# Exploring a minibinder interface on an ECF sigma factor

The target is an RNA polymerase sigma-70 factor of the ECF subfamily, from Jiangella alkaliphila: MRRAADGDAEAFAALFERFYEPLYRYFAARIPDRVEAEDMAAAVFVEVARGLPGFHSGGAAFIGWLFTVARHDLADAHRHHRRHRVDPVAEVPEPEAAPDVAEQVIGRLEAHRLRAALNRLTGDQRDVVLLKFAAGLSNEEVARALGKPVSAVKSLQHRALAALHRLLEEP

The starting design is a 79-residue minibinder: MYEEIERKIDELEELARESGDRRARIMARIFRLLFRLLRDDPDSTRELRDEFSEFFRVMRAYPEIREAARELEDLIERL

This is the structural model for those sequences.
Amino acid sequence: MRRAADGDAEAFAALFERFYEPLYRYFAARIPDRVEAEDMAAAVFVEVARGLPGFHSGGAAFIGWLFTVARHDLADAHRHHRRHRVDPVAEVPEPEAAPDVAEQVIGRLEAHRLRAALNRLTGDQRDVVLLKFAAGLSNEEVARALGKPVSAVKSLQHRALAALHRLLEEP
Amino acid sequence: MYEEIERKIDELEELARESGDRRARIMARIFRLLFRLLRDDPDSTRELRDEFSEFFRVMRAYPEIREAARELEDLIERL
């Protein structure tokens, strides 16, 4: 992040390339309208680019700040979204995640049910699921985004996945 | 001049939609948001022009929108 002055644009471009898809997936996990999720990802980048301290601090602080902004924006949008009736979501492009445990939990055909289940998790459980599996962050990155020790993130992840699995098995 | 910029952003958004590239769509929306900030607070123009410049470098990697992005950059630099 703290590259040379003429390198600030290169650093920002690299951050955009690294995080545009994770941010989109983070929002799309709870926002059915794909256009709205893209708008929200764009808004986070505008806030970051306006010179907030996280932008100048380097990768670790940047990730924490980026997803702190994203979490606040999602919470606001979720309240606004609830007031607008959501028509049937005929298609939601699933993130093309790498084959791993996260993909087993987030099936393409289950996106609508996943959103409903995410709404029923505790705040901490929801945060870890969104950051780890929708956005694709490492445990260390999630720890920075949440301000928690990595051990707490791992424990929370296991409890969140168990809760999510139980909720997705309900009729 | 703001009208010209807005028309170019409209063009950029359309090109981004036609490309099918989410990256391009998010970039075009960033320009839309920055333009709204320019209109709402002209005193922030220098800061916002720097932010636009940063995004133009990324957009030059996408042939479908590269020319529209250059034209938009020229318009914004005249602010």

The target's site is helical, with a nonpolar center formed by Phe12, Phe16, Tyr20, Ala42, Phe45 and Val46. Around it lie the acidic Glu17, Glu21, Glu38 and Asp39, and the basic Arg50. The binder's second and third helices cover the center with hydrophobic side chains, while its Arg22, Arg23, Arg25 and Arg29 pair with the acids.

All structures and binding effects here are computed, and none has been tested experimentally. Each variant is made from, and compared with, the best design so far, called the incumbent.

## 1. Arginine 22 to histidine, arginine 23 to methionine

With these second-helix swaps, the variant is expected to be a much weaker binder. In the incumbent, Arg22 forms salt bridges with the target's Glu21 and Glu38, and Arg23 with its Glu17. Losing positive charge beside these acids is a plausible cause, but the variant cannot be placed reliably, so its contacts are unknown.

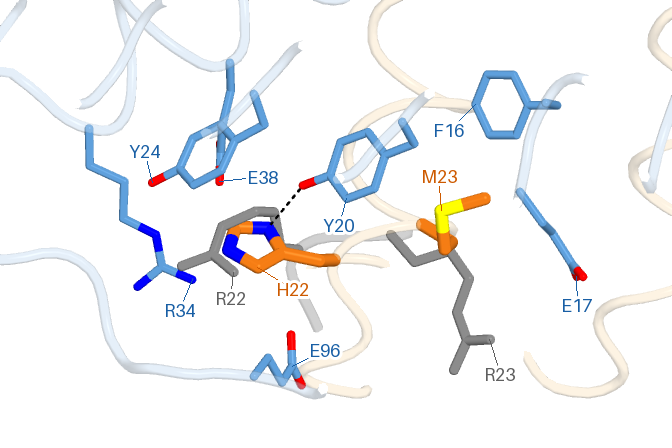
Arginine 22 to histidine and arginine 23 to methionine, with old side chains gray, new ones orange, and target residues including Phe16, Glu17, Tyr20 and Glu38 blue. In every panel, a dashed line is a polar contact in that particular model; the discussion ignores those that don't recur across predictions.

## 2. Arginine 22 to glutamate, arginine 25 to methionine

A much weaker binder is expected from this pair. Both arginines pair with the target's Glu38, and the variant has no dependable pose. Glutamate may be repelled by the acidic surface, though its effect cannot be separated from that of methionine.

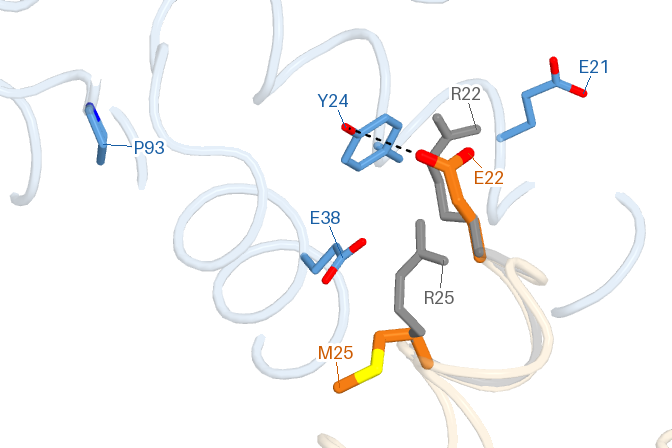
Arginine 22 to glutamate and arginine 25 to methionine, beside target Glu21, Tyr24 and Glu38.

## 3. Arginine 29 to tyrosine

This swap alone is expected to make a much weaker binder. Arg29, on the second helix, rests against the target's Asp39 and forms a salt bridge with it. The variant's placement is uncertain, but a bulky neutral ring is probably a poor substitute for that charge pairing.

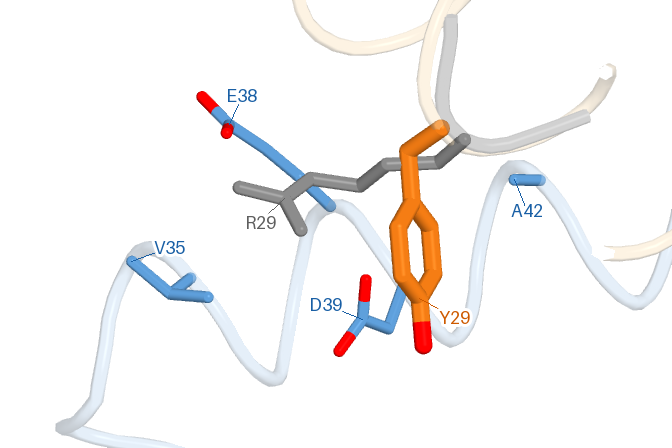
Arginine 29 to tyrosine, overlaid on the incumbent's pose near target Val35, Glu38 and Asp39.

## 4. Arginine 22 to asparagine

Here too, the variant is expected to be a far weaker binder. Arg22 lies against the target's Tyr24 and Glu38, whereas asparagine only grazes them and loses the salt bridges to Glu21 and Glu38. A short, neutral, polar side chain apparently supplies neither charge nor useful packing.

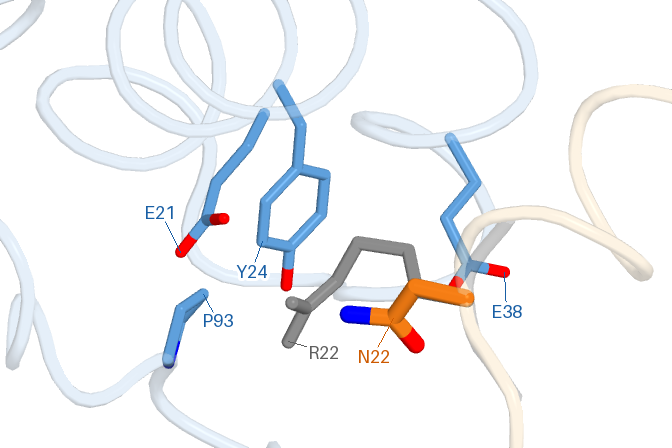
Arginine 22 to asparagine, with target Glu21, Tyr24 and Glu38.

## 5. Arginine 25 to glutamine, glutamate 51 to phenylalanine

Together, these swaps are expected to give a much weaker binder. The incumbent's Arg25 pairs with target Glu38, while Glu51, on the third helix, touches target Ala49 and hydrogen-bonds to the backbone of Arg50. No trustworthy pose emerges for the variant, and either swap could be responsible.

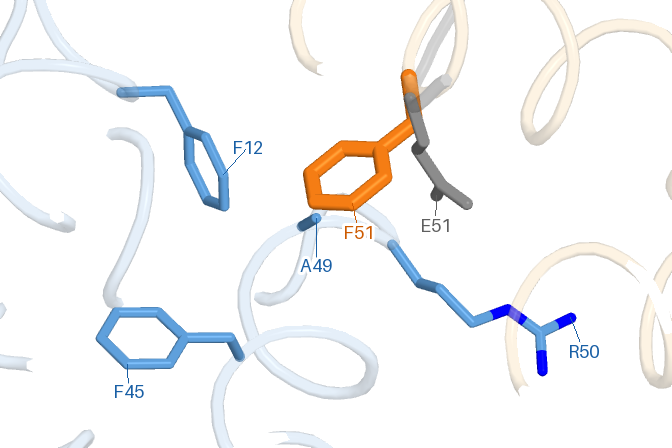
Glutamate 51 to phenylalanine, overlaid on the incumbent's pose near target Phe12, Phe45, Ala49 and Arg50.

## 6. Arginine 22 to lysine

The lysine variant is expected to be a weaker binder. It keeps the salt bridge to target Glu21 and the contact with Tyr24, but loses Glu38. The penalty is smaller than with asparagine, which suggests that what matters is how much of this patch the side chain engages.

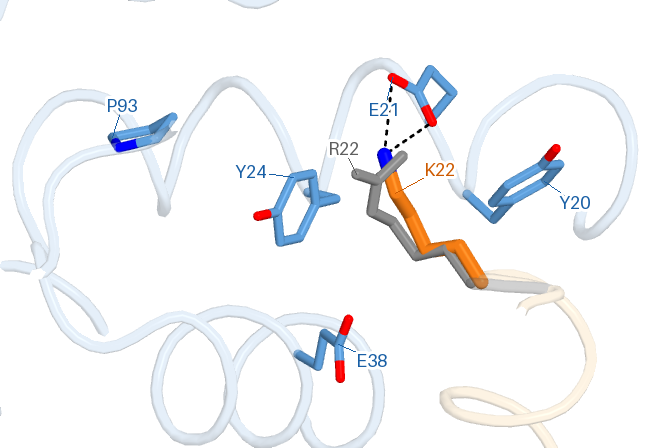
Arginine 22 to lysine, among target Tyr20, Glu21, Tyr24 and Glu38.

## 7. Arginine 29 to lysine, glutamate 54 to glycine

This variant is expected to be a comparable binder, so the starting design remains the incumbent. Lys29 preserves the salt bridge to target Asp39 and also touches Glu38, consistent with a need for positive charge here. On the third helix, Gly54 gives up most of glutamate's contact with target Ala9 and Phe12, with no evident net cost for the pair.

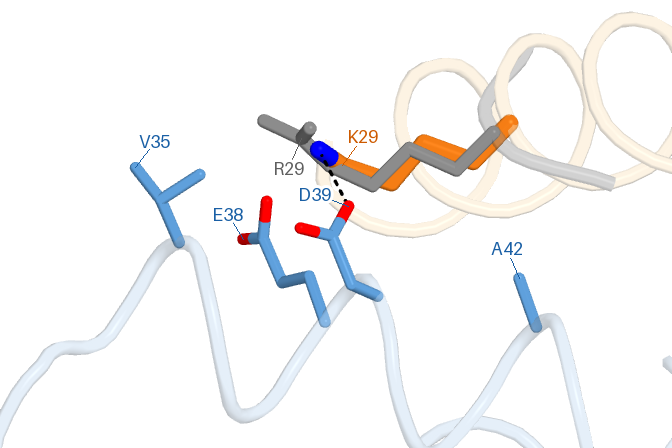
Arginine 29 to lysine, facing target Val35, Glu38 and Asp39.

## 8. Arginine 22 to leucine, glutamate 54 to leucine

The result is expected to be a stronger binder, and both swaps enter the new incumbent. Leu22 forfeits the salt bridges but nestles against the target's Tyr20, Glu21, Tyr24 and Glu38. Leu54 meets target Ala9 and Phe12 as glutamate does, now with matching nonpolar chemistry. Elsewhere, binder Phe55 gains target Phe45, and binder Ile30 loses Phe16.

Hydrophobic packing may stand in for charge at position 22, or Leu54 may outweigh a loss there. Neither swap is tested alone.

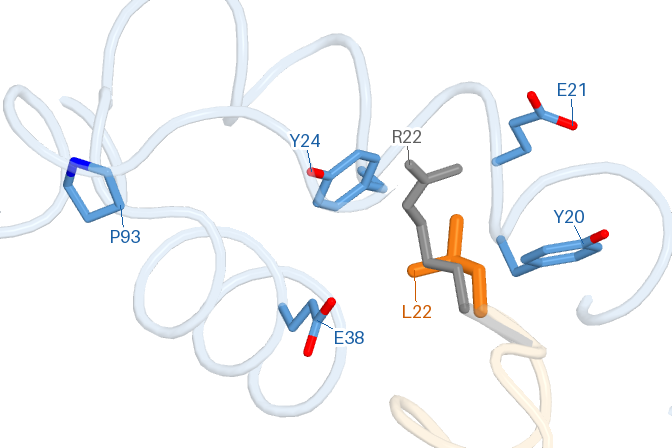
Arginine 22 to leucine, with target Tyr20, Glu21, Tyr24 and Glu38.

## 9. Arginine 25 to histidine, methionine 27 to alanine

These second-helix swaps are expected to yield a weaker binder. His25 offers target Glu38 a hydrogen bond in place of a salt bridge, and Ala27 scarcely reaches target Phe16, which methionine covers. Binder Ile30 regains Phe16, while Leu22 loses Glu38. Reduced charge pairing, reduced packing or both could explain the decline.

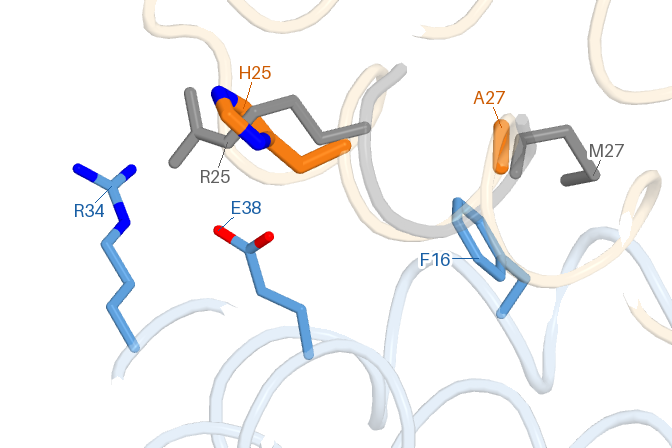
Arginine 25 to histidine and methionine 27 to alanine, near target Phe16, Arg34 and Glu38.

## 10. Glutamate 77 to alanine

Expected binding is essentially unchanged, and the swap is not kept. Position 77 lies on the binder's fourth helix, where neither side chain makes lasting contact with the target.

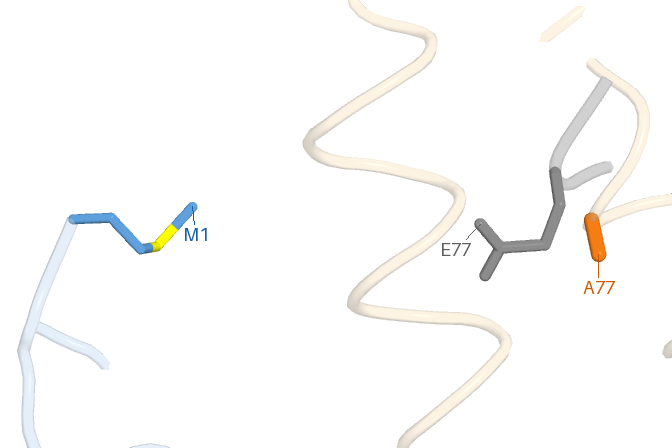
Glutamate 77 to alanine, shown with target Met1.

## 11. Glutamate 51 to valine

With valine, the variant is expected to be a stronger binder and becomes the incumbent. In the outgoing incumbent, Glu51 forms a salt bridge with target Arg50. Val51 instead sits against both Ala49 and Arg50, while binder Glu47 takes over the salt bridge and binder Leu48 also meets Arg50. The gain probably comes from adding nonpolar contact while a neighbor preserves the charge pairing.

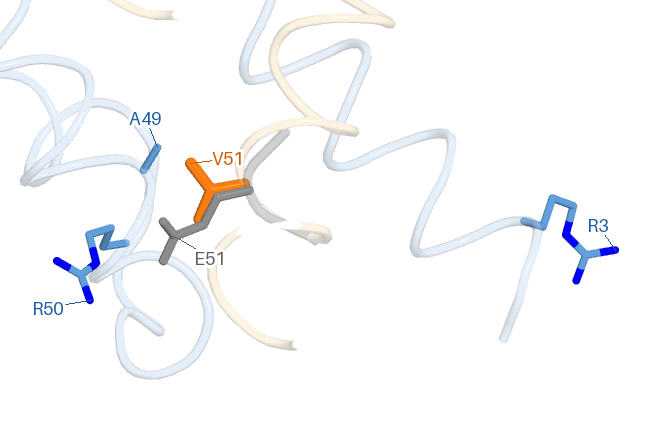
Glutamate 51 to valine, beside target Ala49 and Arg50.

## 12. Isoleucine 26 to phenylalanine

A weaker binder is expected from this second-helix swap. Ile26 contacts the target's Phe16, Tyr20 and Ala42, and phenylalanine adds Ala41 and Phe45. However, binder Leu22 loses target Tyr24 and Glu38, and binder Arg25 loses its packing against Glu38. The larger ring seems to win its contacts at its neighbors' expense.

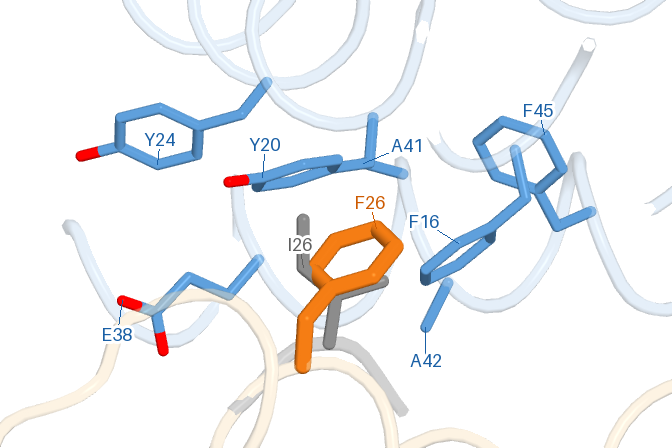
Isoleucine 26 to phenylalanine, among target Phe16, Tyr20, Ala41, Ala42 and Phe45.

## 13. Arginine 57 to histidine, valine 58 to isoleucine

This third-helix variant is expected to bind about as well as the incumbent, which stays. His57 retains target Ala9 but loses the salt bridge to Asp6. Ile58 touches target Phe12, Ala13 and Phe16, just as valine does. The bridge may be dispensable, unless the swaps offset each other.

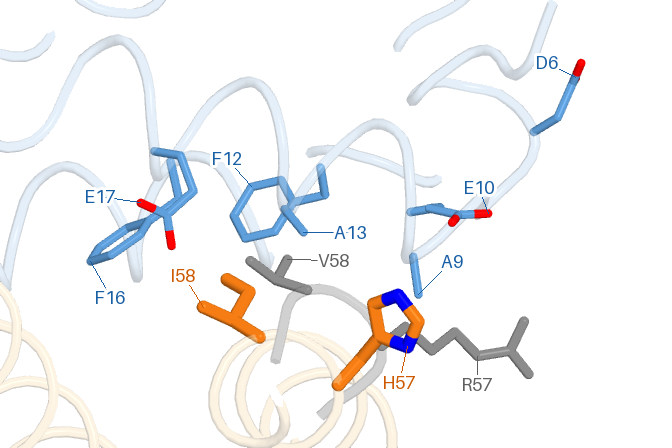
Arginine 57 to histidine and valine 58 to isoleucine, with target Asp6, Ala9, Phe12, Ala13 and Phe16.

## 14. Arginine 23 to lysine

A binder of similar strength is expected, so arginine is retained. Lysine maintains the salt bridge to target Glu17 and the packing against Phe16 and Tyr20, while binder Ile30 picks up Phe16. Either long, positively charged side chain appears to serve.

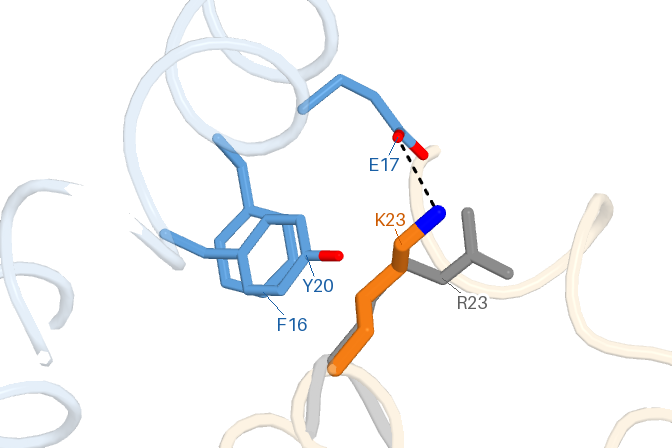
Arginine 23 to lysine, against target Phe16, Glu17 and Tyr20.

## 15. Leucine 37 to isoleucine, arginine 57 to phenylalanine

These swaps leave expected binding about level, and neither is carried forward. On the second helix, Ile37 rests on target Arg50, which leucine only brushes. Phe57 keeps target Ala9 and trades the Asp6 salt bridge for contact with Glu10 and Ala13. Binder Leu33 gains target Ala42 as Leu54 loses Ala49, so gains and losses may roughly cancel.

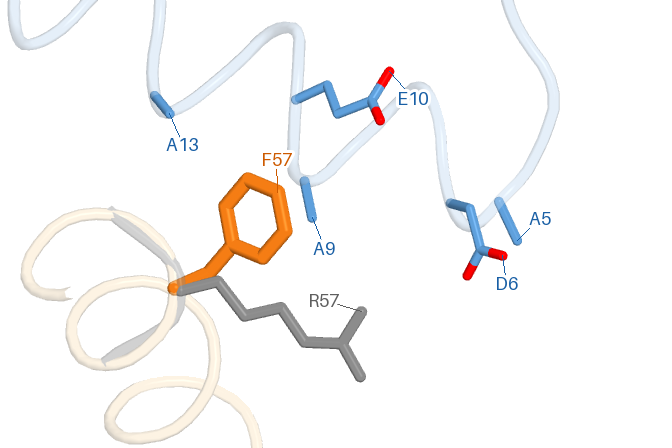
Arginine 57 to phenylalanine, near target Asp6, Ala9, Glu10 and Ala13.

## The resulting design and the target's preferences

The best design overall is variant 11: MYEEIERKIDELEELARESGDLRARIMARIFRLLFRLLRDDPDSTRELRDVFSLFFRVMRAYPEIREAARELEDLIERL

It carries arginine 22 to leucine, glutamate 51 to valine and glutamate 54 to leucine. Its interface is confidently modeled, and it is expected to be a much stronger binder than the starting design.

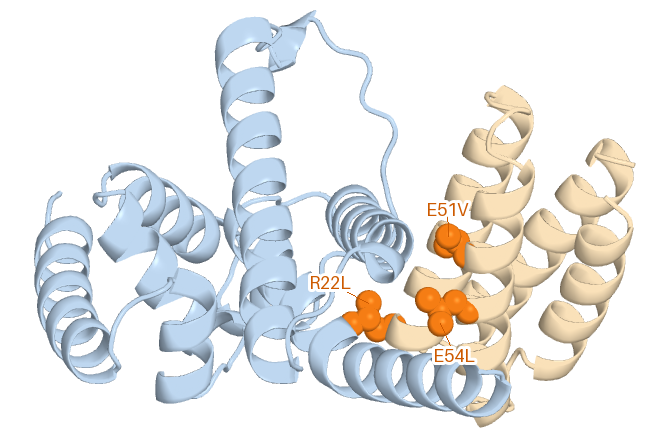
The whole final complex, with the target pale blue, the binder pale orange, and side chains that differ from the start as orange spheres.

The predictions favor a hydrophobic binder face bordered by matching charges. Binder Ile26, Met27, Ile30, Leu33, Leu34, Phe55 and Val58 cover the target's nonpolar center. Extending that face with valine at 51, and with leucines at 22 and 54 together, is favored.

Along the target's acidic edge, the predictions favor long positive side chains at binder positions 23, 25 and 29, facing Glu17, Glu38 and Asp39, although position 25 is never changed alone. Lysine appears acceptable at 23 and 29. Binder Glu47 complements target Arg50, and position 57 seems tolerant.

The models argue against asparagine or lysine at 22, phenylalanine at 26, tyrosine at 29, and removing several of the second helix's arginines at once.